# Mutating a nanobody against a TfoX/Sxy family protein

The target was a TfoX/Sxy family protein from a Rhodocyclaceae bacterium.

Target sequence: MSAPAPNTGPLEHLPNLGPKSAAWLAQVGIRDTATLRALGVEEALRRLLAAGMNPSLNLAYALHAGLDGRHWQSLGPEERSGLILLMDGLRAARRDAAADRAD

Starting nanobody, numbered sequentially along the chain: EVQLVESGGGLVQPGGSLRLSCAASGYNISDYLNGWYRQAPGKGREFVAAIFGGGETTYADSVKGRFTISRDNSKNTVYLQMNSLRAEDTAVYYCAALLRGYSLRAYWGQGTQVTVSS

In silico complex, binder last:
């Protein structure tokens, strides 16, 4: 696997990622770009959802594009559709888990 | 070279059942996230169900308890079992796949029509 972008720096330095989102990620143990890259976008989103946060689709775009050194506006339709499918699936999984506990 | 081909749609009465199939080629369905969406006339695509690579399944609230997503890895096919169908389930149903190892891209089938009416 190639090493596309430097694995250094605080999350706030990624394109499109603001301080609120960085704070959410820090609360779930993701404090820098290297950690985010190692875990990947799916696991990052799973952790945010499990902690009771409500990550937006724009956050998913920002994480994916940011790890690739791109602005989220550069994401193509297939990438956006994939992140939509991922987010839809993860949100539904959290709702299913919450419903099971309420029973 | 990824292809998804839906089948199993048709006309069914309210309360009836249908099973949709999504035959996949160019990837192994067990390694990726697969899902179903639907689109009614004049509306946007709506999430229906997903099955993750490890087998976890998730559903939209509107279909929970009535629809079941499953897979048969030996046939590289994803299924949507639709029970207790209602008029509101009328739509073109699309299967989708999110391929691991390439930038979280989704691929879509061409859709299969499901019509629920008396």

All structures and binding effects described here were predicted by computer, not measured.

## Design 1: Arg35 and Phe104

With arginine in place of Gly35 in CDR1 and phenylalanine in place of Leu104 in CDR3, the nanobody was predicted to bind far worse than the starting design, the first baseline. Gly35 had only grazed the target's Leu85, while Leu104 had rested against its Val41 and His64. The mutant had no reliable pose, so crowding by either larger side chain is only a possibility.

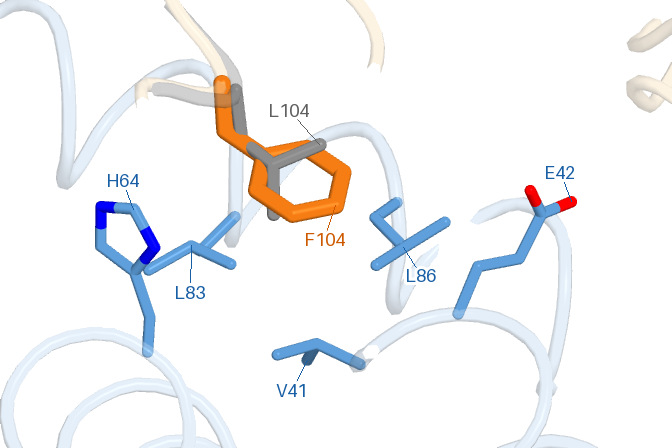
Phenylalanine in place of Leu104 near the target's Val41 and His64, with the old side chain gray, the new one orange and target residues blue. These views use one predicted model apiece and draw its polar contacts as dashes; the text follows the consensus of the predictions, so the two can differ.

## Design 2: Ile106

Isoleucine in place of Ala106 in CDR3 weakened the modelled interaction. Alanine had touched the target's Ser81 and formed a backbone-to-backbone hydrogen bond with its Glu78. Isoleucine contacted both and reached Gly82 and Leu85, but the hydrogen bond disappeared. Elsewhere, the binder's Phe52 gained the target's Glu42, and Leu104 lost Val41. The branched side chain may have pushed the loop out of position.

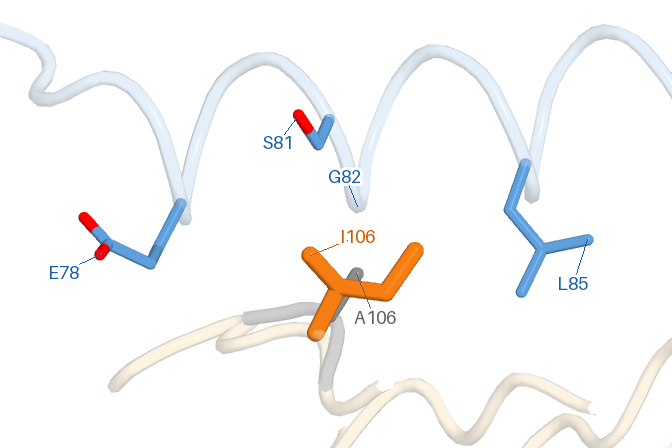
Isoleucine in place of Ala106, with the target's Glu78, Ser81, Gly82 and Leu85.

## Design 3: Tyr52 and Gln56

Two CDR2 mutations, tyrosine in place of Phe52 and glutamine in place of Glu56, made binding far less likely, by the model. Phe52 had lain against the target's Gly89 and Leu90, and Glu56 had formed a salt bridge with its Arg46. No dependable pose emerged. Adding a hydroxyl at a nonpolar contact and removing a paired charge could each have been costly.

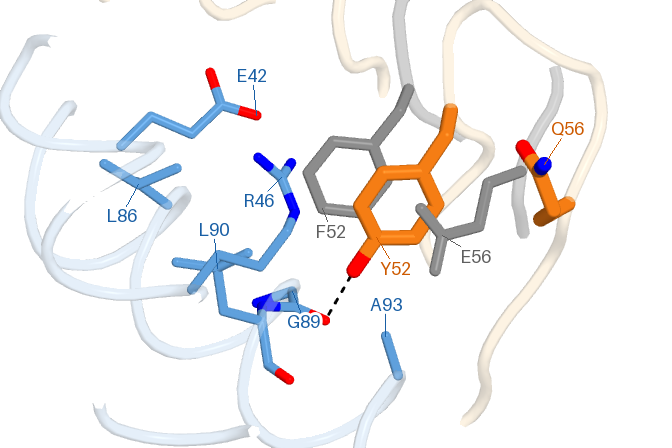
Tyrosine in place of Phe52 and glutamine in place of Glu56, with the target's Arg46, Gly89 and Leu90.

## Design 4: Met35 and His50

The modelled interface deteriorated with methionine in place of Gly35 and histidine in place of Ala50 in CDR2. The original residues had just brushed the target's Leu85 and Gly89, respectively. The mutant could not be placed with confidence, but such light contacts need not mean there is room for larger side chains.

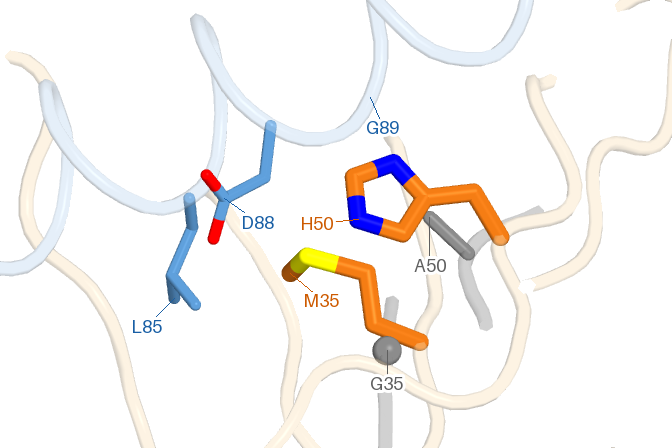
Methionine in place of Gly35 and histidine in place of Ala50, with the target's Leu85, Asp88 and Gly89.

## Design 5: Tyr52 and Tyr104

A design carrying tyrosine in place of both Phe52 and Leu104 was predicted to bind worse. Both mutations added hydroxyls, one where the binder had met the target's Gly89 and Leu90, the other where it had met Val41 and His64. Burying an unpaired hydroxyl is generally unfavorable, though the pose was too uncertain to show whether that happened.

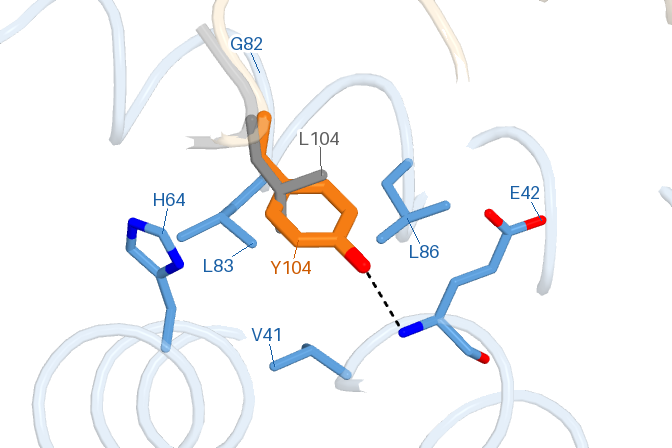
Tyrosine in place of Leu104, with the target's Val41, His64 and Leu83.

## Design 6: Trp33 and Ile106

Tryptophan in place of Leu33 in CDR1, together with isoleucine in place of Ala106, made the modelled interaction much weaker. Leu33 had nestled against the target's Leu85 and Leu86, and Ala106 had hydrogen-bonded to its Glu78 backbone. No trustworthy pose remained. Since isoleucine alone had done less harm, tryptophan probably added to it, perhaps by overfilling a leucine-sized space.

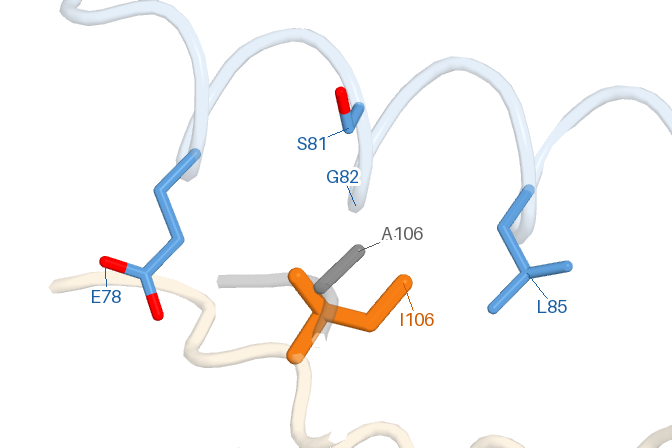
Isoleucine in place of Ala106, beside the target's Glu78, Ser81, Gly82 and Leu85.

## Design 7: Ile98 and Lys104

In CDR3, isoleucine in place of Leu98 and lysine in place of Leu104 left the nanobody far less likely to bind, by the model. Leu98 had contacted the target's Gly82 and Leu86, and Leu104 its Val41 and His64. Their replacements had no settled pose. Branching near the backbone at 98, or a charge at the nonpolar position 104, might have been responsible.

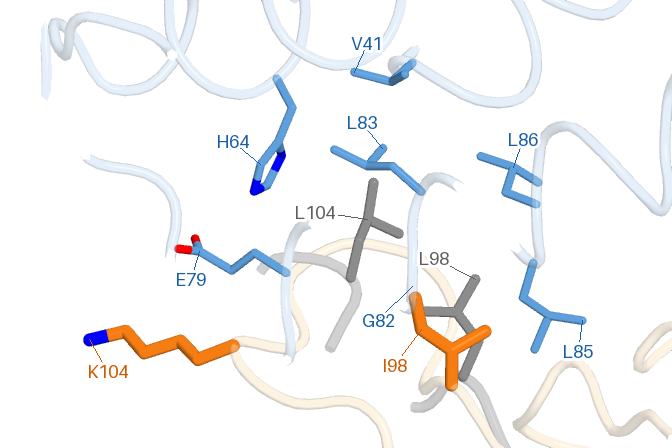
Isoleucine in place of Leu98 and lysine in place of Leu104, laid onto the earlier design's pose, with the target's Val41, His64, Gly82 and Leu86.

## Design 8: Ile52 and Leu59

With isoleucine in place of Phe52 and leucine in place of Tyr59, both in CDR2, the modelled interface deteriorated sharply. Phe52 had covered the target's Gly89 and Leu90, whereas Tyr59 had only skimmed its Ala92, Arg95 and Asp96. A flat ring may suit the helix surface that glycine leaves exposed, but the uncertain pose and paired mutations left this unproven.

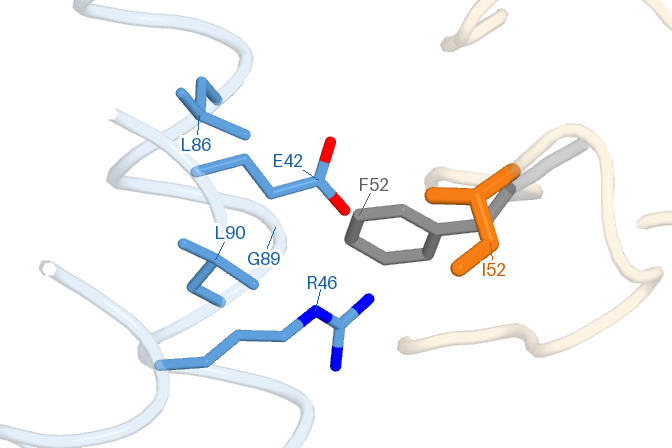
Isoleucine in place of Phe52, laid onto the earlier design's pose, with the target's Leu86, Gly89 and Leu90.

## Design 9: Thr103 and Lys105

Threonine in place of Ser103 and lysine in place of Arg105, both in CDR3, left predicted binding about the same. Serine had lightly touched the target's His64 and Glu79, and threonine brushed only His64. Lysine leaned on the target's Glu78 as arginine had, keeping a positive charge beside an acidic residue. These conservative mutations were not kept.

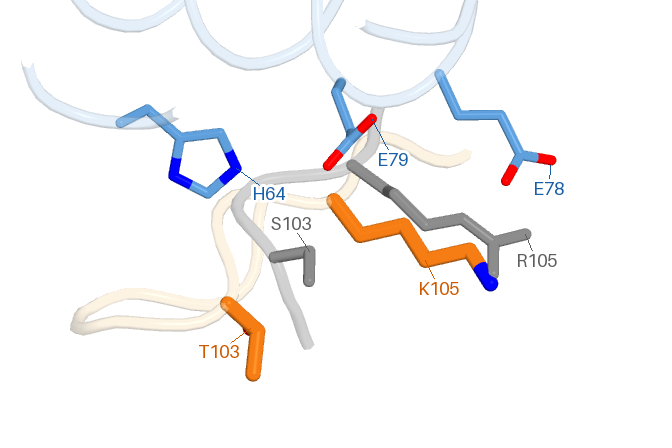
Threonine in place of Ser103 and lysine in place of Arg105, with the target's His64, Glu78 and Glu79.

## Design 10: Tyr56 and Tyr57

Tyrosine in place of both Glu56 and Thr57 in CDR2 gave a design predicted to bind worse. Glu56 had paired with the target's Arg46, while Thr57 had scarcely reached its Asp96. The new pose was unreliable, but tyrosine cannot form a salt bridge, and this design shared the loss of that charge with design 3.

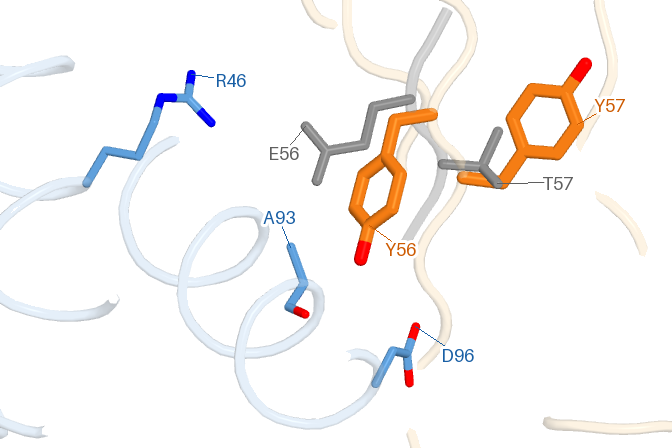
Tyrosine in place of Glu56 and Thr57, with the target's Arg46, Ala93 and Asp96.

## Design 11: Val58 and Ile104

With valine in place of Thr58 in CDR2 and isoleucine in place of Leu104, the modelled interface improved. Valine kept threonine's contacts with the target's Ala92 and Ala93 and added Gly89. Isoleucine stayed against the target's His64 but exchanged Val41 for Gly82 and Leu83. Both mutations preserved size and plausibly fitted the nonpolar helix face better, though neither was tested alone. This design became the baseline.

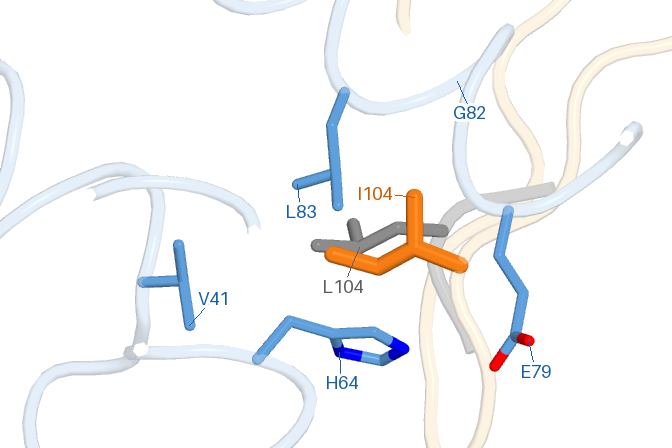
Isoleucine in place of Leu104, with the target's Val41, His64, Gly82 and Leu83.

## Design 12: Ala98 and Ala102

Alanine in place of both Leu98 and Tyr102 in CDR3 strengthened the modelled interaction. Position 98 kept the target's Gly82 but lost Leu86. Position 102, previously grazing the target's His64 and Asp68, now grazed only His64. Meanwhile, the binder's Arg105 gained contact with the target's Glu79. The contacts did not clearly explain the improvement, although smaller side chains may have let the loop settle. Both mutations joined the baseline.

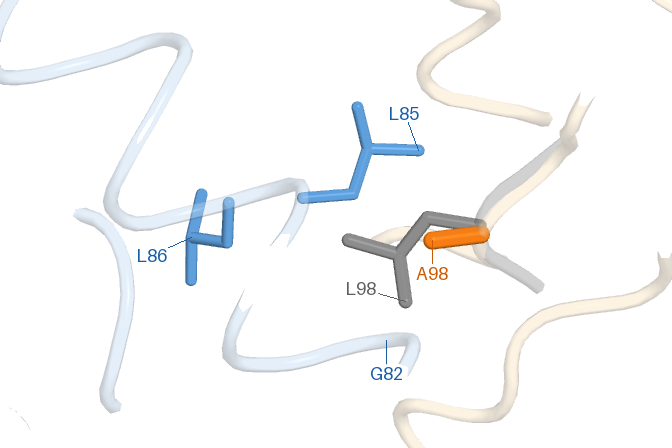
Alanine in place of Leu98, with the target's Gly82, Leu85 and Leu86.

## Design 13: Ser35

Serine in place of Gly35 made no appreciable difference to predicted binding. Like glycine, it only brushed the target's Leu85. The binder's Ala96, Ala106 and Trp108 gained contact with that leucine, while Arg105 lost the target's Glu79. A small side chain thus seemed tolerable here, but the baseline kept glycine.

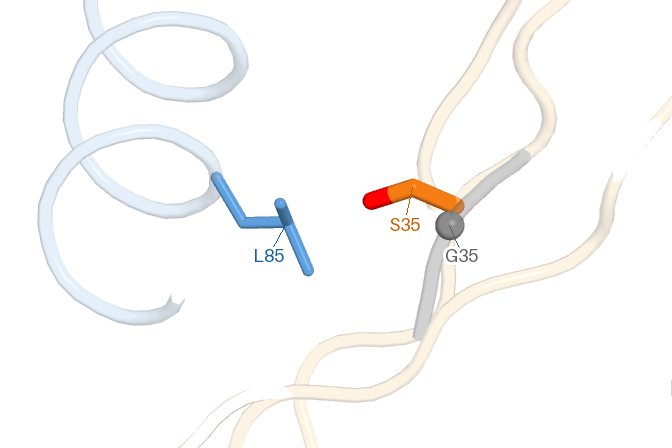
Serine in place of Gly35, with the target's Leu85.

## Design 14: Asn105 and Leu106

The nanobody was less likely to bind, by the model, with asparagine in place of Arg105 and leucine in place of Ala106. Asparagine retained the target's Glu78 but lost Glu79. Leucine preserved the backbone hydrogen bond to Glu78 and the Ser81 contact, adding the target's Gly82 and Leu85; the binder's Phe47 also reached Leu85. Lost charge at 105 or extra bulk at 106 may have outweighed these additions.

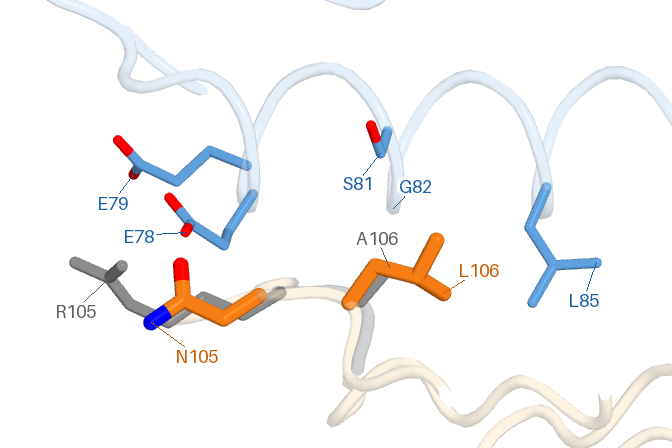
Asparagine in place of Arg105 and leucine in place of Ala106, with the target's Glu78, Glu79, Ser81, Gly82 and Leu85.

## Design 15: His106

Histidine in place of Ala106 was predicted to bind far worse. It touched the target's Glu78, Ser81 and Gly82 and hydrogen-bonded to the Gly82 backbone, but alanine's backbone bond with Glu78 was gone. The binder's neighboring Arg105 also lost both Glu78 and Glu79, suggesting that the ring had displaced this stretch of CDR3.

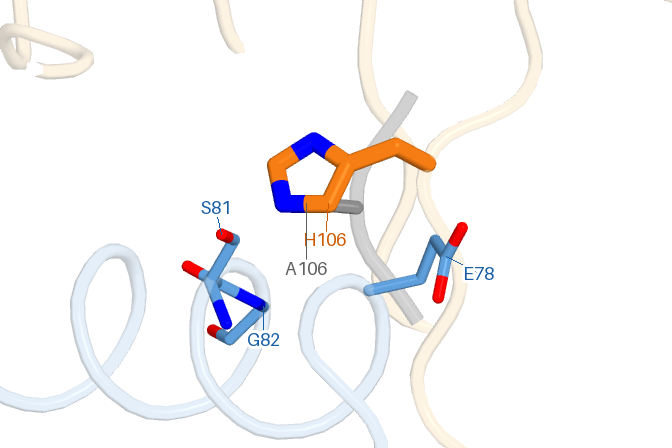
Histidine in place of Ala106, with the target's Glu78, Ser81 and Gly82.

## Design 16: Gly106

Glycine in place of Ala106 made the nanobody more likely to bind, by the model. It kept the backbone hydrogen bond with the target's Glu78 while giving up Ser81, and the binder's Arg105 lost Glu79. Given the results with isoleucine, leucine and histidine, this position probably benefited from a close backbone approach, which glycine allows most easily. The mutation entered the baseline.

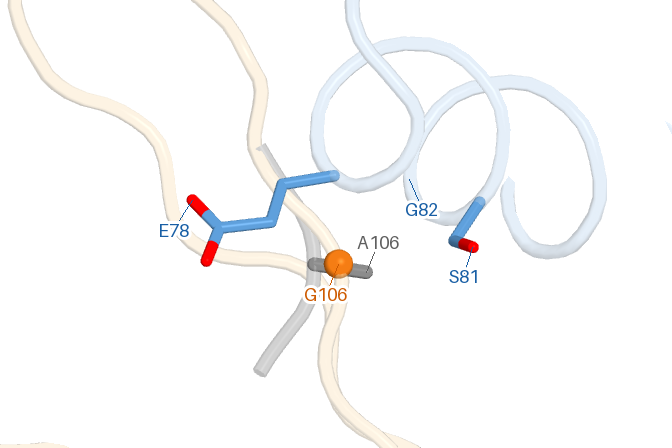
Glycine in place of Ala106, with the target's Glu78, Ser81 and Gly82.

## Design 17: Gly33 and Gln105

Glycine in place of Leu33 and glutamine in place of Arg105 greatly weakened the modelled interaction. Leu33 had sat against the target's Leu85 and Leu86, and Arg105 against its Glu78. No credible pose was found. Removing a hydrophobic side chain and neutralizing a charge could both have contributed.

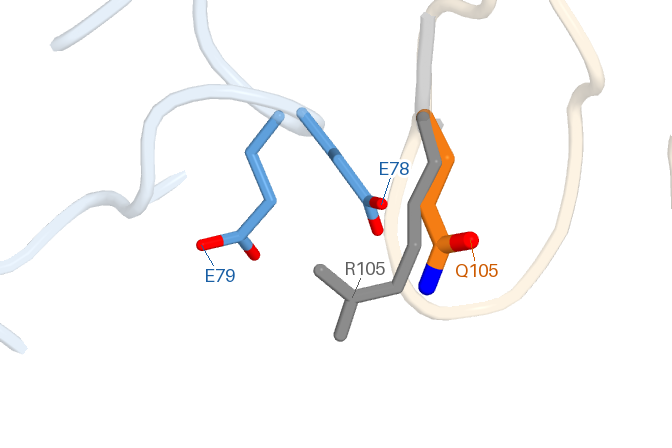
Glutamine in place of Arg105, with the target's Glu78 and Glu79.

## What the target wants from a binder

Design 16 was the best overall, carrying Val58, Ala98, Ala102, Ile104 and Gly106. It was predicted to bind far better than the starting nanobody, with moderate confidence in its interface.

Final sequence: EVQLVESGGGLVQPGGSLRLSCAASGYNISDYLNGWYRQAPGKGREFVAAIFGGGETVYADSVKGRFTISRDNSKNTVYLQMNSLRAEDTAVYYCAAALRGASIRGYWGQGTQVTVSS

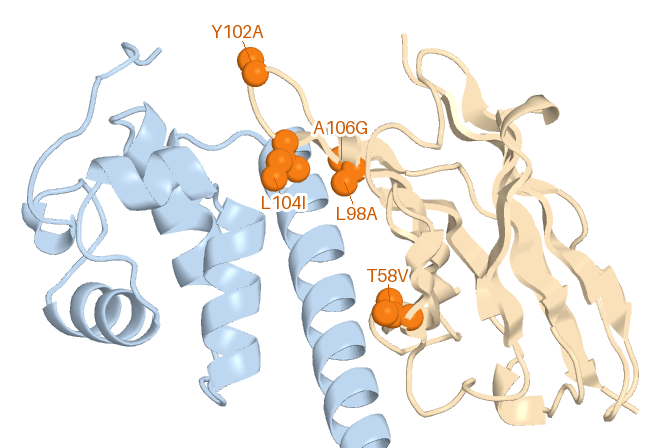
The final complex, with the target pale blue, the binder pale orange and side chains that differ from the start as orange spheres.

The predictions favor nonpolar side chains of modest size along the target's helical surface from Gly82 to Ala93. The binder's Leu33 met Leu85 and Leu86, Val58 met Gly89, Ala92 and Ala93, and Ile104 met His64 and Gly82. Aromatic rings contributed too: the binder's Phe52 covered Gly89 and Leu90, while its framework residues Tyr37 and Phe47 lay against Asp88, with Tyr37 forming a hydrogen bond.

Around this core, the predictions favor complementary charges. The binder's Glu56, Asp61, Lys64 and Arg100 formed salt bridges with the target's Arg46, Arg95, Asp96 and Glu42, respectively, though only Glu56 was ever mutated. The binder's Tyr32, Ser103 and Trp108 hydrogen-bonded to the target's Glu42, Glu79 and Ser81. Arginine or lysine appeared suitable at binder position 105, beside the target's Glu78.

The clearest predicted preference was for glycine at binder position 106, with its backbone bonded to the target's Glu78; larger residues there fared worse despite added contacts. Alanines at 98 and 102 were favored as a pair. On the weaker evidence of paired mutations, the predictions argue against bulk at 35 and 50, aromatic or charged residues at 104, replacing Leu33 or Phe52, and removing the charge at 56 or 105.